# Shaping a Nanobody Against SsgA

The starting design is a 117-residue nanobody that sits across several strands and adjoining loops of its target, the sporulation protein SsgA from Nocardioides.

Target sequence: MREIISDVAVDVTMYCRDLDGQCYELDAVLGYARSDAFAVTMTFGDVDPLVTWTFGRDLLMRGITHPIGEGDVRICPSLNDDGVAIVQIELCSPDGHLLLETRTDDITHFIGRTVDVCPPGVEAEHLDVDQMIAQLLEI

Starting nanobody: EVQLVESGGGLVQPGGSLTLSCAASGFTLSTHQLAWYRQAPGKKRELVAFIVAFGIRLYMDSVKGRFTISRDNAKNSVYLQMNSLRAEDTAVYYCAARNLWGEAASWGQGTLVTVSS

Residues are numbered sequentially along each chain, without an antibody numbering scheme. The nanobody's CDR2 lies against the target's strands, with Phe54 and Ile56 on largely hydrophobic surfaces. Its framework takes part too: Tyr37 hydrogen bonds to the target stretch from Asp18 to Asp20, and Arg45 forms a salt bridge with target Asp20. All structures and binding outcomes here are computational estimates, and none has been measured.

## 1. p.Phe54Trp

In CDR2, Phe54 rests against target Trp53, Leu91, Gly96, His97 and Leu98. What does a larger ring do here? The prediction comes out about level, so the baseline, the best design so far, stays. Tryptophan keeps those neighbors and hydrogen bonds to target Ser93 and Asp95. Losses elsewhere, including the salt bridge from binder Lys64 to target Asp46, may cancel the gain.

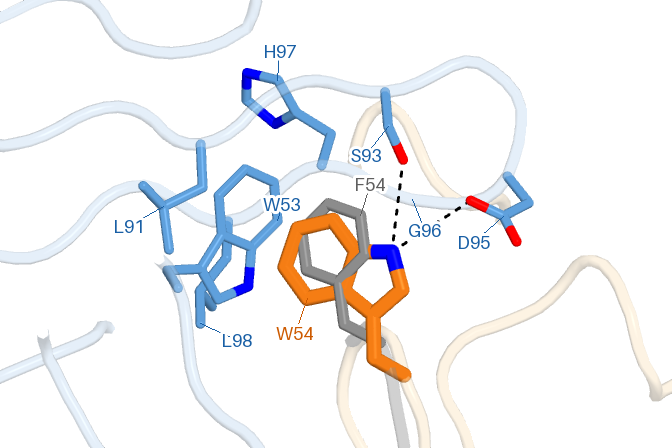
Close-up of p.Phe54Trp, with the old side chain gray, the new one orange, and target residues including Trp53, Ser93 and Asp95 blue. Throughout, dashed lines are the polar contacts of just the one model drawn; the text goes by what most predictions agree on, which may be fewer bonds.

## 2. p.Ala96Leu

Ala96, at the base of CDR3, only grazes target Leu19. How does leucine fare in its place? It comes out behind in the prediction. The variant has no reliable placement on the target, so we can only infer that the position lacks room.

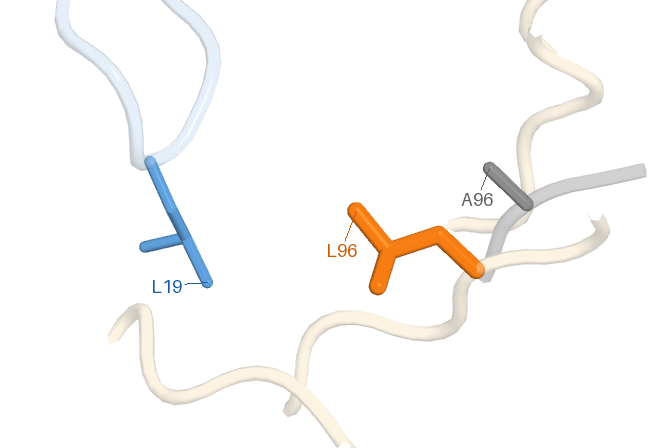
The p.Ala96Leu change beside target Leu19.

## 3. p.Gln33Glu

Gln33 in CDR1 brushes target Leu19 and His97. What happens when its amide becomes an acid? The variant comes out ahead in the prediction and becomes the baseline. Glu33 merely skims Leu19, while binder Phe50 takes over from Leu47 against target Tyr24. The charge may suit its surroundings, but the contacts do not explain the gain.

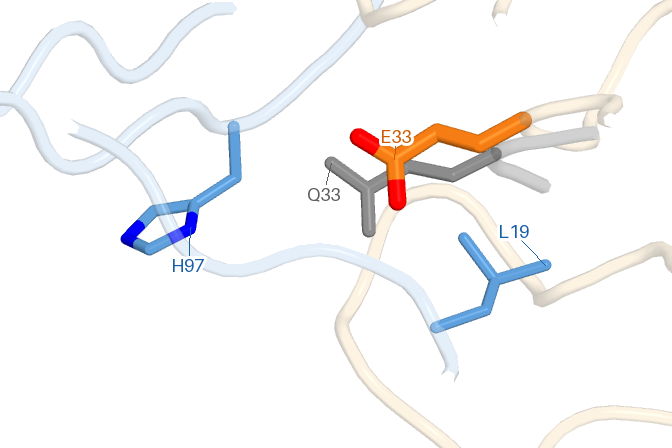
The p.Gln33Glu change with target Leu19 and His97.

## 4. p.Leu58Glu

Leu58 in CDR2 lies against target Tyr24 and Leu26. What does glutamate do at this position? The prediction puts it far behind, with no dependable pose. Pressing a charge against aromatic and aliphatic side chains probably strips away its water without supplying a partner.

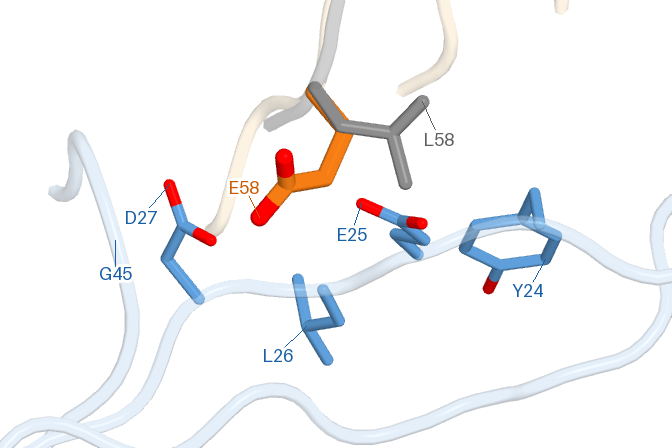
The p.Leu58Glu variant laid onto the earlier design's pose, near target Tyr24, Glu25 and Leu26.

## 5. p.Phe54Thr

Binder Phe54 now meets target Trp53, Leu91 and the run from Asp95 to Leu98. Can threonine take its place? This change comes out far behind in the prediction, and no trustworthy complex emerges. Since phenylalanine and tryptophan both serve, the patch seems to need a broad ring to span it.

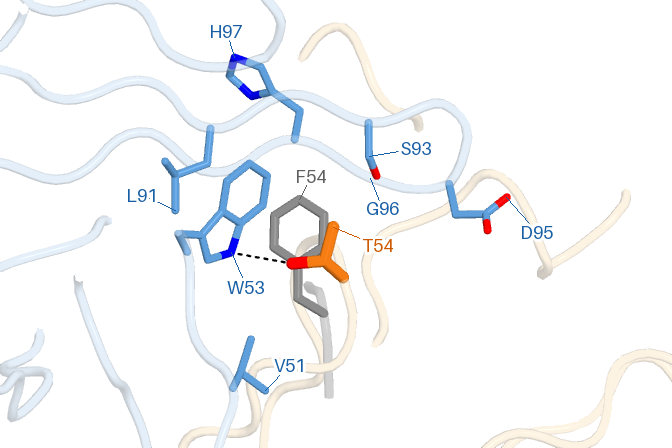
The p.Phe54Thr change among target residues including Trp53, Leu91 and His97.

## 6. p.Arg98Leu

Arg98 in CDR3 leans on target Leu19 and hydrogen bonds to the backbone of target Asp18. How does a purely hydrophobic side chain compare? Leucine lands far behind in the prediction, its pose uncertain. The likely reason is that it has neither arginine's reach nor its hydrogen bond donors.

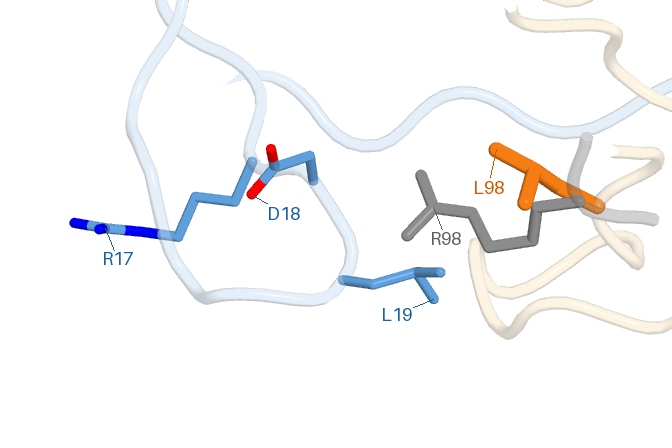
The p.Arg98Leu change alongside target Arg17, Asp18 and Leu19.

## 7. p.Ala105Ile

Ala105 in CDR3 also touches target Leu19. Does more hydrophobic bulk matter there? The prediction is essentially unchanged, and alanine stays. Isoleucine meets the same leucine, and binder Ile56 picks up target Val51. With no new partner of their own, the added carbons apparently contribute little.

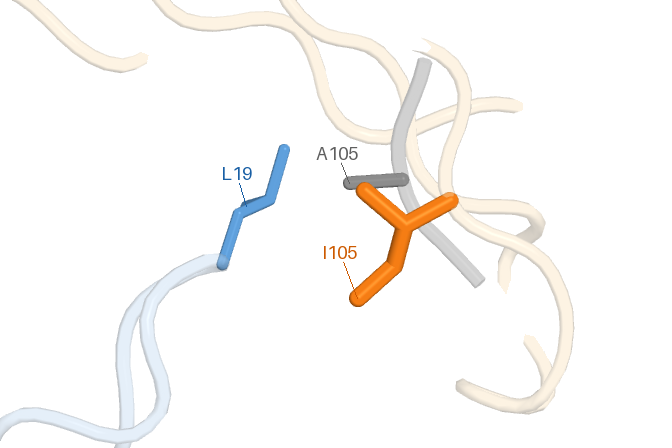
The p.Ala105Ile change next to target Leu19.

## 8. p.Arg57Thr

Arg57 in CDR2 makes glancing contact with target Asp46, Val47 and Asp48. What follows from removing a positive charge near two acids? The designs come out about even in the prediction, so arginine is retained. Threonine brushes target Gly45, Asp46 and Val47, which suggests that neither side chain is much engaged in this pose.

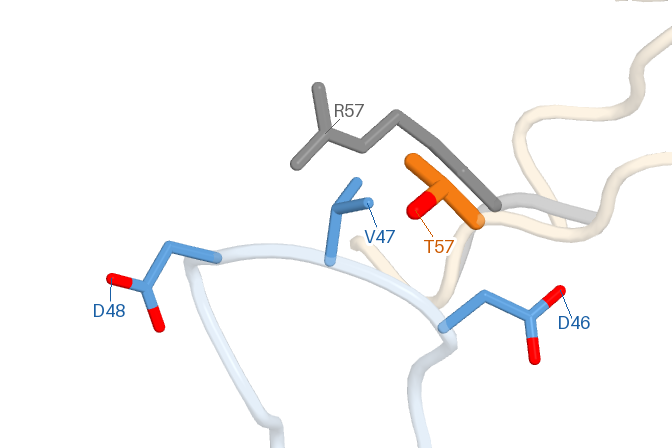
The p.Arg57Thr change with target Asp46, Val47 and Asp48.

## 9. p.Ala105Val

Back at binder Ala105, against target Leu19, does valine behave differently from isoleucine? It too roughly ties in the prediction, leaving the baseline alone. Valine keeps the Leu19 contact, though binder Arg98 loses its hydrogen bond to target Asp18. The position appears tolerant of aliphatic side chains of several sizes.

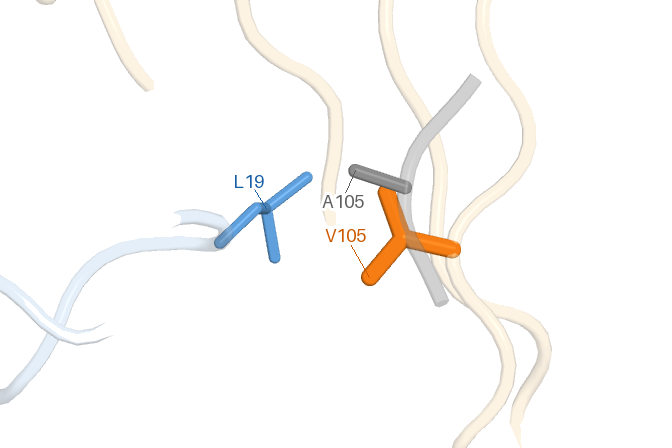
The p.Ala105Val change beside target Leu19.

## 10. p.Ala35Trp

Ala35 in CDR1 scarcely reaches target Leu19. What if it becomes the largest residue of all? Tryptophan comes out behind in the prediction. It does pack against target Asp18 and Leu19, but binder Tyr37 loses its hold on Asp20, and binder Phe50 leaves Asp18. The ring seems to win its contacts by displacing useful neighbors.

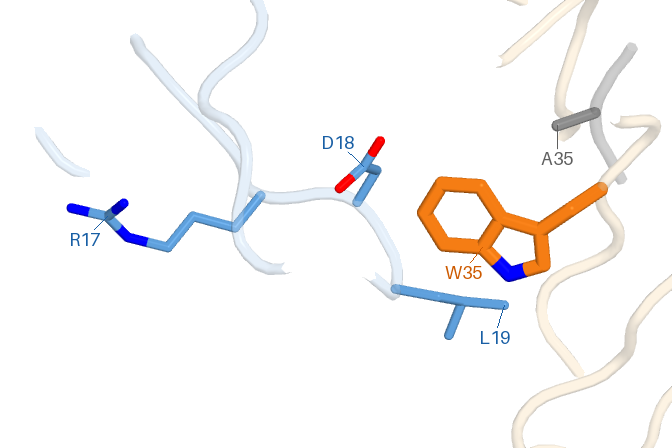
The p.Ala35Trp change near target Arg17, Asp18 and Leu19.

## 11. p.Gly55Val

Gly55 in CDR2 lightly touches target Val47. How does the loop respond to a side chain here? In the prediction, valine falls far behind, with no convincing placement. Glycine allows backbone angles and close approaches that other residues resist, and the turn between binder Phe54 and Ile56 may need either.

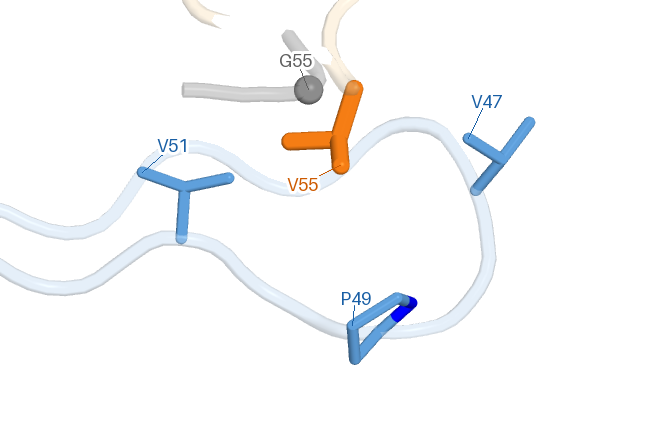
The p.Gly55Val change with target Val47, Pro49 and Val51.

## 12. p.Arg98His

Can histidine stand in for binder Arg98, which contacts target Leu19 and the Asp18 backbone? It comes out behind in the prediction. Histidine keeps the Leu19 packing but loses the hydrogen bond, while binder Ala53 and Leu100 gain packing against target His97. Together with the leucine result, this suggests that both length and polarity matter.

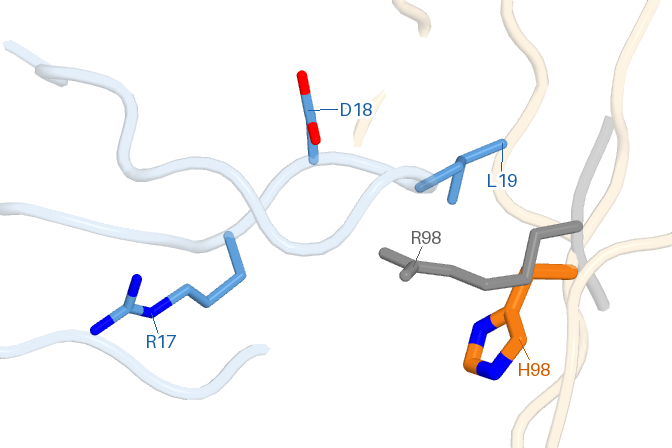
The p.Arg98His change alongside target Arg17, Asp18 and Leu19.

## 13. p.Gly55Thr

Return to binder Gly55, just within reach of target Val47. Does a polar side chain fare differently from valine? Threonine also finishes far behind in the prediction and yields no reliable pose. Both residues branch close to the backbone, so shape is a likelier cause than polarity.

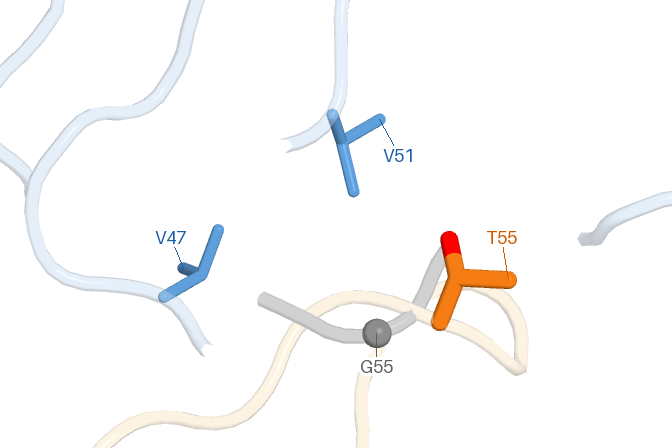
The p.Gly55Thr change near target Val47 and Val51.

## 14. p.Glu33Val

Binder Glu33 has only a faint contact with target Leu19. What does a hydrophobic residue do beside that leucine? Valine comes out far behind in the prediction, and its placement is unresolved. Because glutamine and glutamate both support a pose, the site may prefer a longer polar side chain, although no contact shows why.

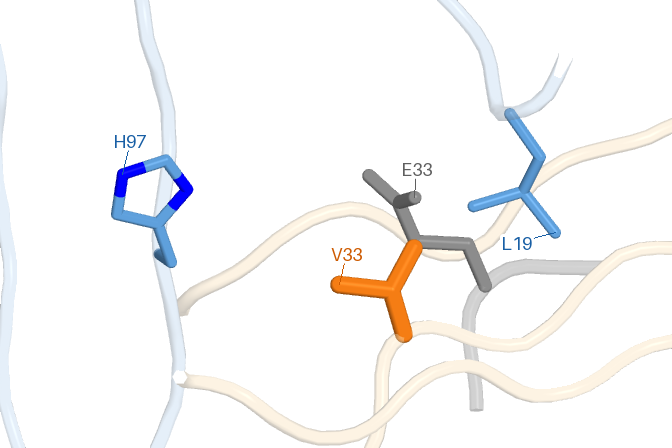
The p.Glu33Val change with target Leu19 and His97.

## 15. p.Val52Leu

Val52 in CDR2 just skims target Tyr24 and Leu98 in the baseline. What difference does one more carbon make? Leucine comes out ahead in the prediction and is carried forward with Glu33. It reaches target Cys16 and Leu26, while binder Gly55 forms a backbone-to-backbone hydrogen bond with target Asp48 and binder Arg57 settles against target Asp46. Better filling of this hydrophobic patch probably seats CDR2 more closely, outweighing losses such as binder Tyr37's contacts with target Asp20.

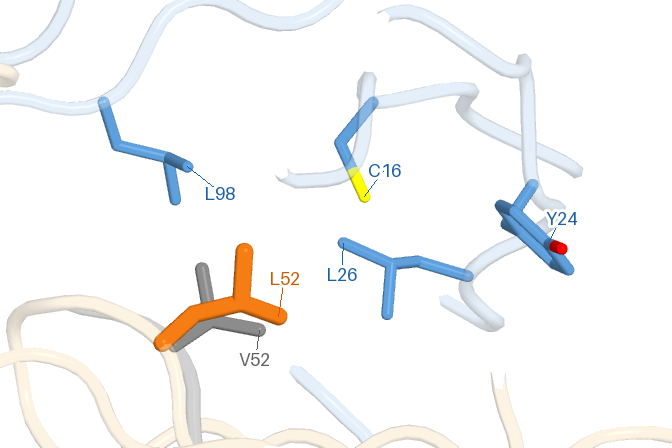
The p.Val52Leu change among target Cys16, Tyr24, Leu26 and Leu98.

## 16. p.Leu100Ser

Leu100 in CDR3 shares a backbone-to-backbone hydrogen bond with target His97. How does a small polar residue compare? The prediction places serine ahead, and it joins the baseline. Ser100 also hydrogen bonds to the His97 backbone, and binder Ala105 replaces Trp107 against target Leu19. Leucine's side chain was doing little packing, so serine may simply fit this spot more comfortably.

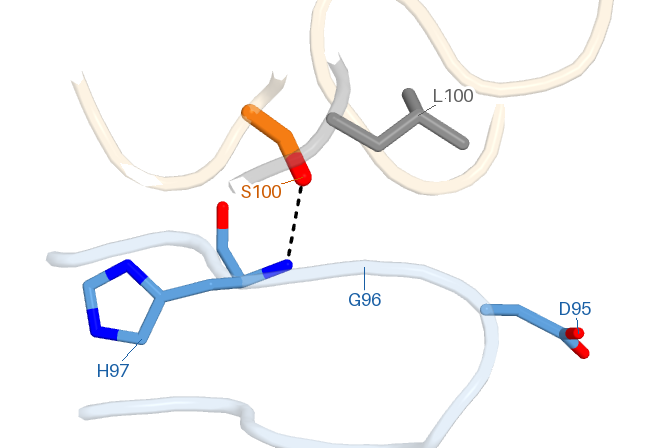
The p.Leu100Ser change beside target Asp95, Gly96 and His97.

## 17. p.Ala96Tyr

Binder Ala96 still only grazes target Leu19. What does an aromatic ring do there in the new baseline? It comes out far behind in the prediction. Tyr96 finds no lasting target contact, and binder Tyr37 loses its hydrogen bonds to target Asp18 and Leu19, despite some added CDR2 packing. As with leucine, bulk here probably crowds the nanobody's own binding face.

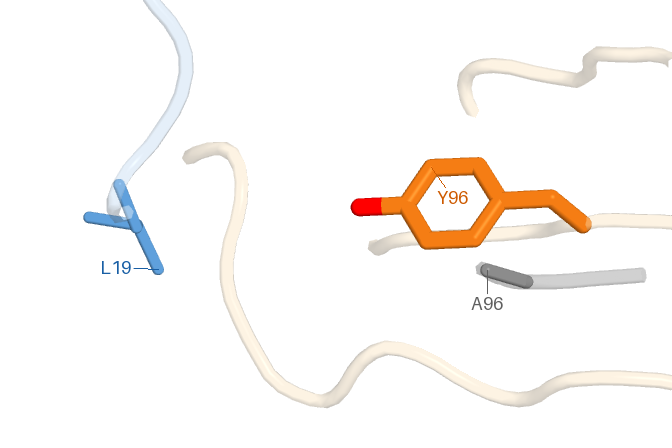
The p.Ala96Tyr change near target Leu19.

## 18. p.Tyr59Asn

Tyr59 in CDR2 makes marginal contact with target Asp46. What happens when it shrinks to asparagine? The variant comes out behind in the prediction and is set aside. Asn59 has no stable target partner, though contacts appear elsewhere, including a salt bridge from binder Lys64 to Asp46. These do not explain the loss, but the tyrosine may support the nanobody's own fold.

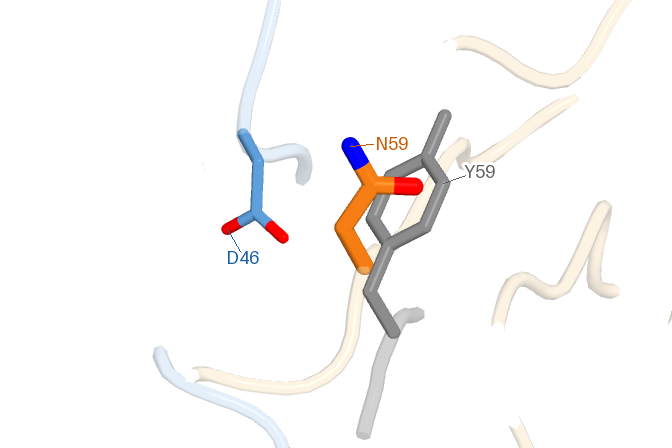
The p.Tyr59Asn change with target Asp46.

## What does SsgA want from a binder?

The best design in the series is p.Gln33Glu + p.Val52Leu + p.Leu100Ser. It comes out far ahead of the start in the prediction, with a confidently modelled interface.

Final nanobody: EVQLVESGGGLVQPGGSLTLSCAASGFTLSTHELAWYRQAPGKKRELVAFILAFGIRLYMDSVKGRFTISRDNAKNSVYLQMNSLRAEDTAVYYCAARNSWGEAASWGQGTLVTVSS

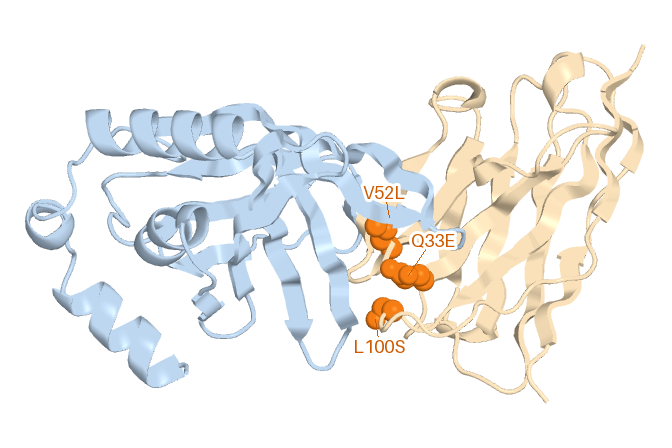
The whole final complex, with the target pale blue, the binder pale orange, and the changed side chains Glu33, Leu52 and Ser100 as orange spheres.

Across the target's strands, the predictions favor a hydrophobic CDR2. That means an aromatic ring at binder position 54 against target Trp53, Leu91 and Leu98, leucine at 52 reaching target Cys16, and leucine at 58 over target Tyr24 and Leu26. Binder Ile56, which is never varied, extends this surface. Binder Gly55 and Arg57 pair their backbones with target Asp48 and Asp46, and in the final model Arg57 also forms a salt bridge with Asp46.

Around target Asp18, Leu19 and Asp20, the predictions favor a mix of packing and polar contacts. Binder Tyr37, Arg45 and Phe50 supply these, though none is varied directly, and arginine is preferred at 98, even though the final model shows only its packing against Leu19. Elsewhere on the binder, glutamate is favored at 33 for reasons the contacts leave open, and serine at 100 bonds to the target's His97 backbone while neighboring Trp101 covers target Cys92, Gly96 and His97.

The predictions disfavor bulk at binder positions 35 and 96, branched residues in place of Gly55, an acid at 58, valine at 33, and trading the ring at 54 or 59 for a small polar group. Extra size at 54 or 105 brings no clear predicted benefit. Several of the most sensitive positions hardly touch SsgA, so a light contact is no assurance that a residue is free to change.